Designing a nanobody against a peptidase A2 domain protein from Myxococcia

The target was a peptidase A2 domain-containing protein from Myxococcia, and the sequence used may represent just one domain of it. The binder was a nanobody (VHH) of 116 residues.

Target sequence: MDRPDEKPVAATVTAFDPSADLIYLVAELSGPLGAQKYRFVLDTACAETLITPESVDKLGYSARHGDSITAVTTALDREPGYRLRVSRFEALGYAVTDFRVHVHDLPEESGIDGLIGLNFLRAFNYEIRSKEGRILVSRA

Starting nanobody: QVQLVESGGGLVQPGGRLRLSCAASGFFFIIYEMQWYRQSPGTERELVAAIKGLNSSTDYGDSVKGRFTISRDNAKTTVYLEMNSLKPEDTATYYCSAKGRKADYWGRGTQVTVSS

Residues are numbered sequentially along each chain, not by an antibody scheme. All structures were modelled, and every verdict on whether a mutation strengthened, weakened or maintained binding came from computation rather than experiment.

The site was largely hydrophobic, with acidic residues alongside. In the starting model, the nanobody's CDR1 lay against target strand residues L50 and L115 and loop residues including C46, L106 and P107. CDR2 reached target S110 and I112, while several binder side chains gathered around target L76. Each mutant was built on the working design, the best found up to that point, and compared with it.

1. L54S changed the CDR2 leucine that rested on target S110 and I112. The mutant was inferior by the score and was set aside. It could not be placed on the target with confidence. Serine is short and polar, and probably could not replace leucine's nonpolar contact with the target isoleucine.

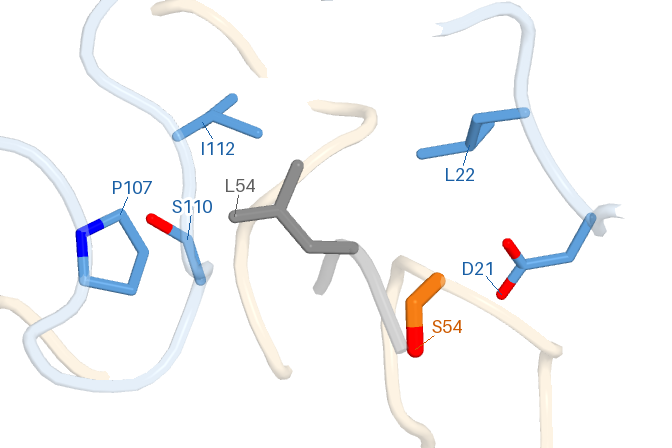
L54S near target L22, P107, S110 and I112, with the old side chain in gray, the new one in orange and target residues in blue. In every panel, a dashed line is a polar contact in that particular model; the discussion ignores those that don't recur across predictions.

2. F28R replaced a CDR1 phenylalanine that lay against target C46, L50, T74 and L115 and shared a backbone hydrogen bond with T74. By the score, this mutant was inferior to the starting design. No reliable binding geometry emerged, plausibly because a charged side chain is costly to bury on such a nonpolar patch.

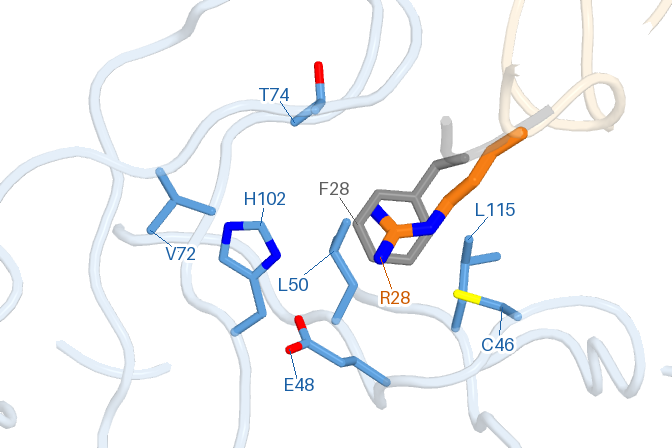
F28R beside target C46, L50, T74 and L115.

3. G26Y added an aromatic ring in CDR1, where glycine had only grazed target T73 and T74. The score was essentially unchanged, and the starting design was retained. Binder Y26 met target A75 and L76, and framework V2 also reached A75. However, binder F27 left L76 and F28 lost its hydrogen bond to T74, so gains and losses may have cancelled.

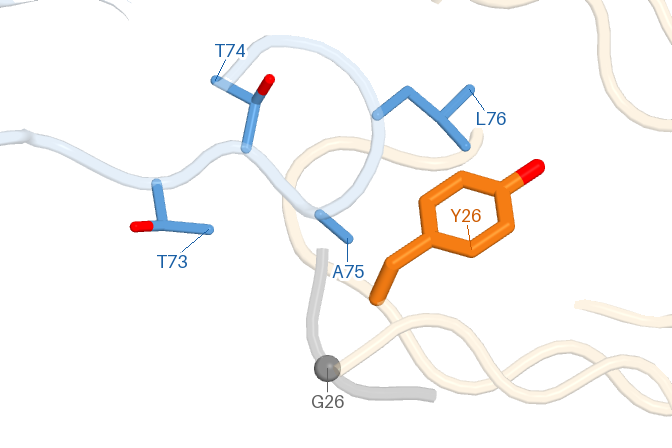
G26Y alongside target T73, T74, A75 and L76.

4. G100F and R101K were made together in CDR3. The glycine had scarcely reached target L76 and D77, while the arginine contacted D77, with a backbone hydrogen bond, and formed a salt bridge with E79. The mutant proved superior by the score and became the working design. The nanobody shifted, placing F100 against target H104, D105, L106 and P107 and pairing K101 with D105 in a salt bridge. Binder F28 gained target H102 but lost its hydrogen bond to T74, and V2 and F27 left target L76. A ring covering the loop and a lysine matching its acid likely outweighed these losses, though their contributions could not be separated.

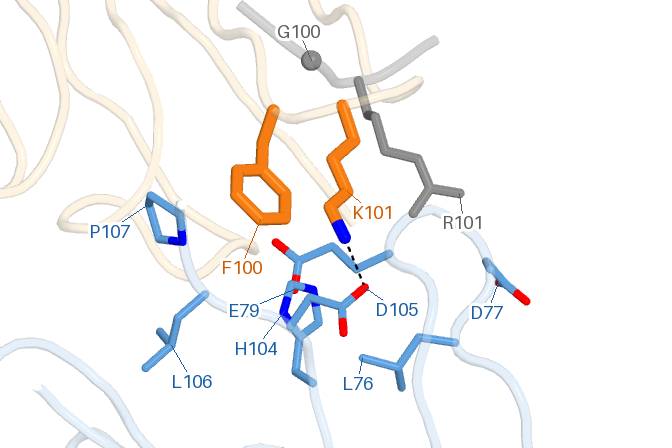
G100F and R101K with target D77, E79 and H104 to P107.

5. I30H and I31V altered two CDR1 isoleucines, which touched target L115 and P107, respectively. The pair was far inferior by the score, and both isoleucines stayed. The model gave no dependable placement. Histidine is more polar and valine is shorter, so either could have weakened the hydrophobic fit.

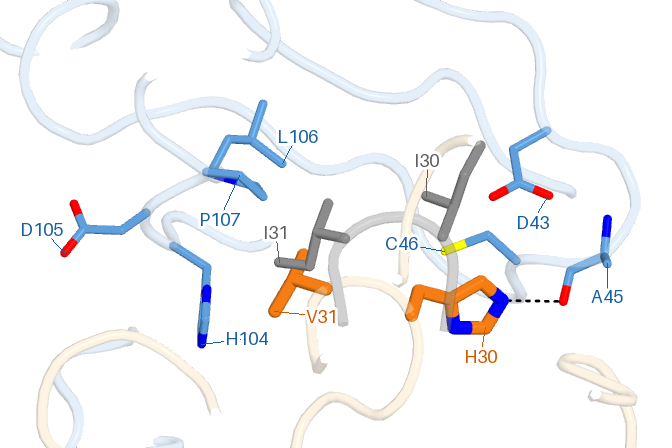
I30H and I31V near target D43, C46, L106 and P107.

6. L54R was combined with Y105F in CDR3. Binder L54 now lay against target P107, S110 and I112, and Y105 was hydrogen-bonded to the backbone of target R78. The score marked this mutant as greatly inferior, and it was discarded. Its position on the target was uncertain. Arginine brought charge to a largely nonpolar contact, while phenylalanine lacked tyrosine's hydrogen-bonding hydroxyl; either might have been responsible.

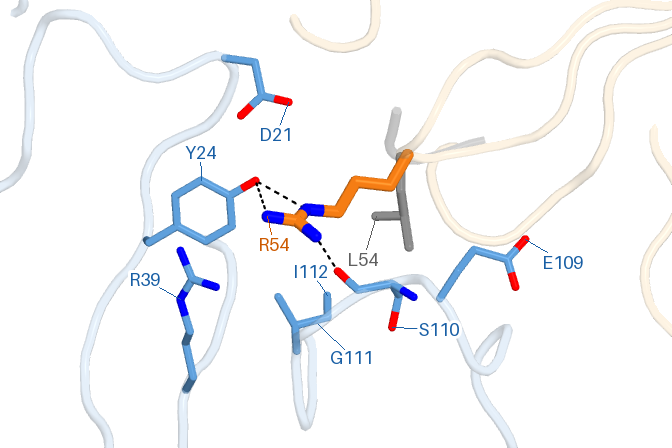
L54R near target E109, S110, G111 and I112.

7. L54Y and Y105W put larger aromatic residues at the same positions, replacing the leucine on target P107, S110 and I112 and the tyrosine bonded to target R78. This mutant was also far inferior by the score, leaving the working design as it was. No convincing complex was predicted. Together with L54S, the two double mutants suggested that position 54 suits a medium-sized aliphatic side chain, although the mutations at 105 confounded that reading.

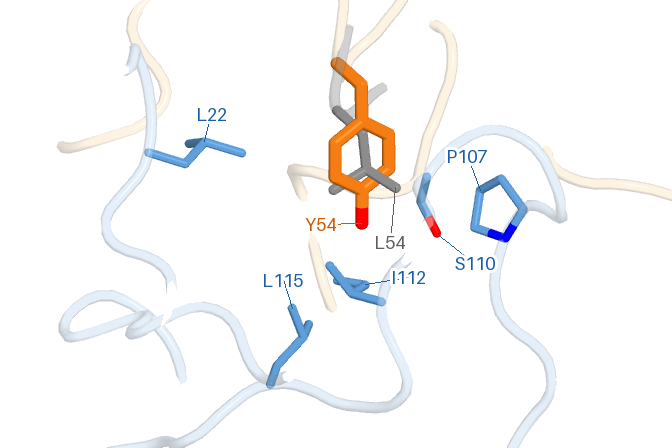
L54Y beside target L22, P107, S110 and I112.

8. F27K and F28L removed two neighbouring CDR1 rings. F27 had no persistent target contact, whereas F28 touched target C46, E48, L50, H102 and H104. The result was inferior by the score and was not kept. Binder L28 retained only L50 and H104, and K27 lay close to target R83. Repulsion between those positive charges was a plausible cause, with the reduced packing at 28 a less certain one.

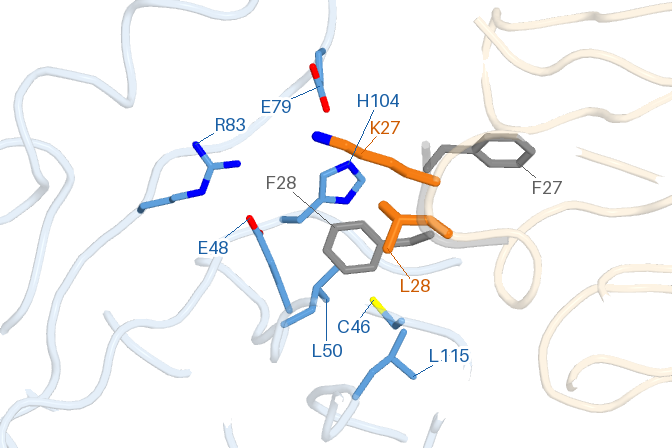
F27K and F28L with target L50, R83 and H104.

9. F28P and I30L again replaced the phenylalanine spanning target C46, E48, L50, H102 and H104, this time along with the isoleucine on target L115. By the score the mutant was superior, and it became the working design. Binder P28 touched L50 and H104, L30 lay against target D43, and I31 gained target L106. Since P28 kept the same partners as L28 had, broad coverage at this position was apparently dispensable. Proline may have stiffened CDR1 in a useful shape, but its effect was not isolated from that of leucine.

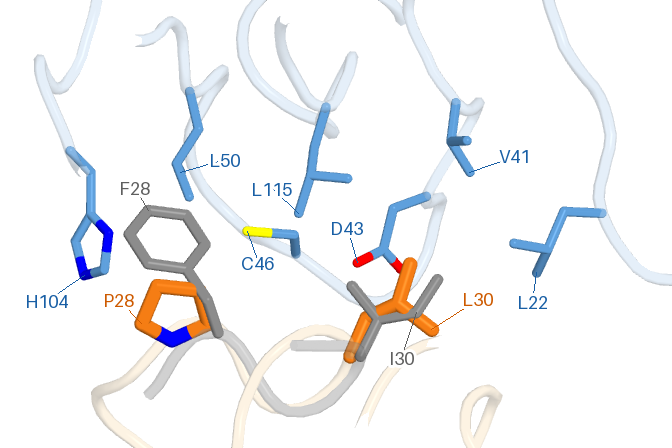
F28P and I30L with target D43, L50, H104 and L115.

10. F100L and Y105N changed the binder phenylalanine covering target H104 to P107 and a tyrosine that now only brushed target R78, E79 and P80. The mutant was far inferior by the score and was dropped. The nanobody moved, leaving L100 on target E79 and N105 just within reach of T74. Binder K101 exchanged target D105 for E79, while Y32 gained target H104 and L54 gained S110. These new contacts apparently could not make up for losing CDR3's hold on the H104 to P107 loop.

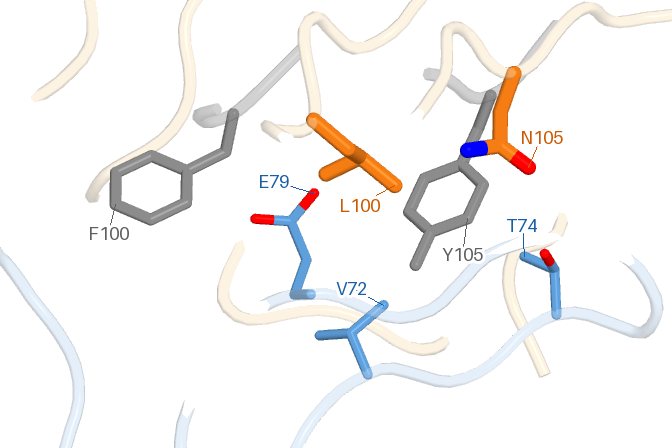
F100L and Y105N near target V72, T74 and E79, with the old binder laid onto the new pose.

11. P28G and L30Q replaced the binder proline on target L50 and H104 and the leucine on target D43. Relative to the working design, the mutant was greatly inferior by the score. It had no well-defined binding position. Glycine likely loosened the loop and removed packing, while glutamine made position 30 polar.

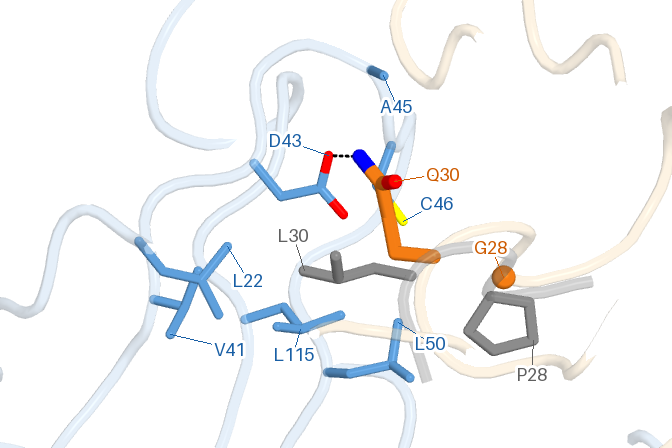
P28G and L30Q near target D43, C46, L50 and L115.

12. P28R and L30P put a charge at the contact with target L50 and H104, and a proline at the contact with D43. Again the score showed a far inferior mutant, and the working design stood. The complex could not be modelled confidently. Arginine at 28 had already been unfavorable alone, and proline at 30 may also have distorted the backbone.

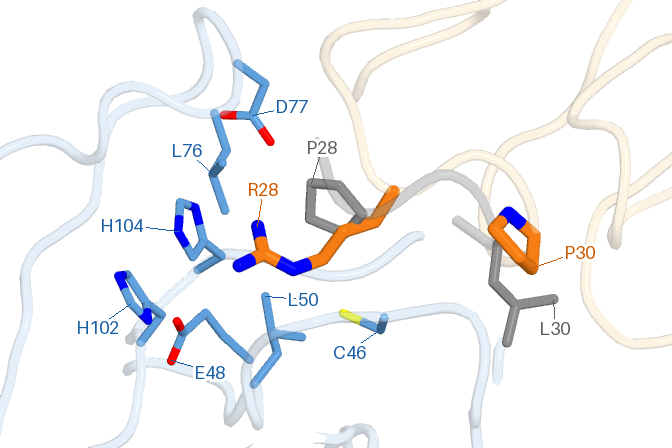
P28R and L30P near target C46, L50, H102 and H104.

13. P28E and L30Y substituted an acid for the proline touching target L50 and H104, and a ring for the leucine touching D43. This combination, far inferior by the score, was not carried forward. No trustworthy placement was found. Charge of either sign seemed ill-suited to position 28, although tyrosine's bulk at 30 could equally have interfered.

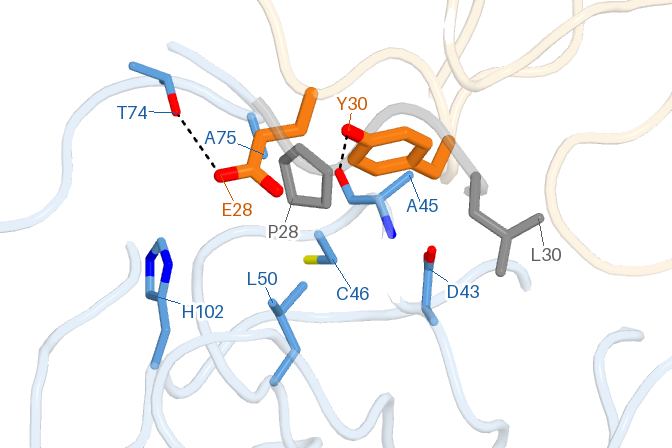
P28E and L30Y near target D43, A45, C46 and L50.

14. P28F and F100W enlarged two binder residues, the proline on target L50 and H104 and the phenylalanine on target H104 to P107. The mutant was far inferior by the score, so P28 and F100 remained. The nanobody shifted, yet W100 kept the same partners and F28 touched target C46, L50 and H102. The contacts alone did not explain so large a decline.

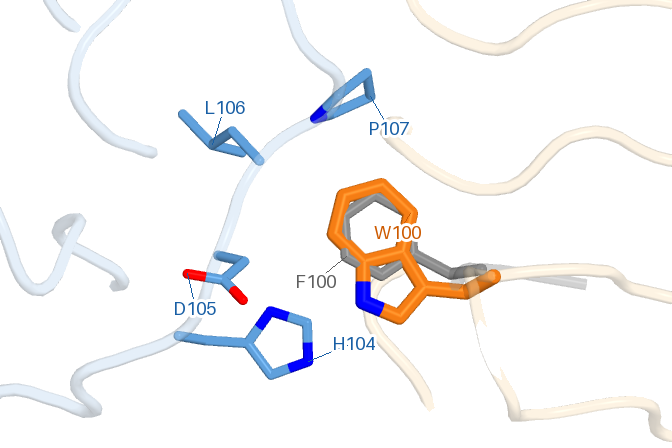
F100W against target H104, D105, L106 and P107.

15. A103R lengthened a CDR3 alanine that rested on target P80. The score rated this mutant superior, and it became the working design. Binder R103 kept the P80 contact and added a hydrogen bond to the backbone of target R78. Binder F27 and P28 now touched target E79, and Y32 hydrogen-bonded to it. Arginine's long chain and polar tip probably secured this loop, helping the other residues close around E79.

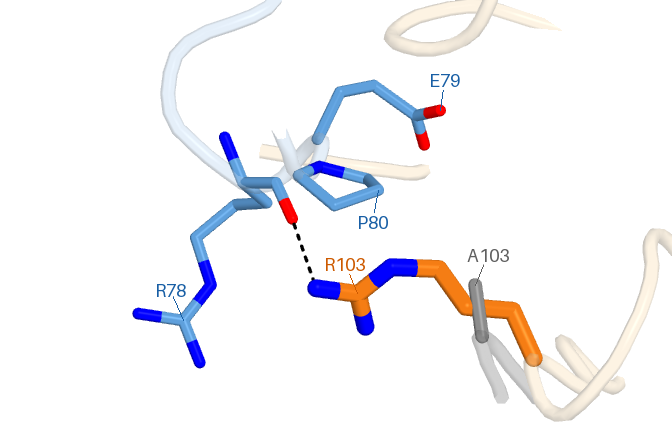
A103R beside target R78, E79 and P80.

The best design overall was mutant 15, carrying F28P, I30L, G100F, R101K and A103R. It was far superior to the starting nanobody by the score, and its interface was predicted with confidence.

Final nanobody: QVQLVESGGGLVQPGGRLRLSCAASGFPFLIYEMQWYRQSPGTERELVAAIKGLNSSTDYGDSVKGRFTISRDNAKTTVYLEMNSLKPEDTATYYCSAKFKKRDYWGRGTQVTVSS

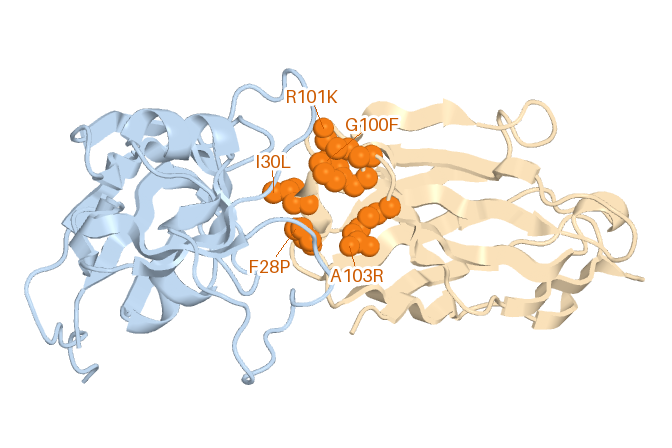
The whole final complex, with the target in pale blue, the binder in pale orange and the side chains that differ from the start as orange spheres.

For this target, the predictions favored a hydrophobic core bordered by polar contacts. The core used binder proline at 28 against target L50, leucine at 30 against D43, isoleucine at 31 against L106, P107 and L115, leucine at 54 against L22, P107 and I112, and phenylalanine at 100 across H104 to P107. At the border, binder K101 lay against target D105 and formed a salt bridge with E108, R103 bonded to the backbone of R78, and Y32 and Y105 hydrogen-bonded to E79.

The predictions disfavored arginine at binder position 28 and serine at 54. With less certainty, because the mutations came in pairs, they also argued against glycine or acid at 28, polar or bulky residues or proline at 30, shortening 31, charge or bulk at 54, leucine or tryptophan at 100, replacing Y105, and a positive charge at 27 near target R83.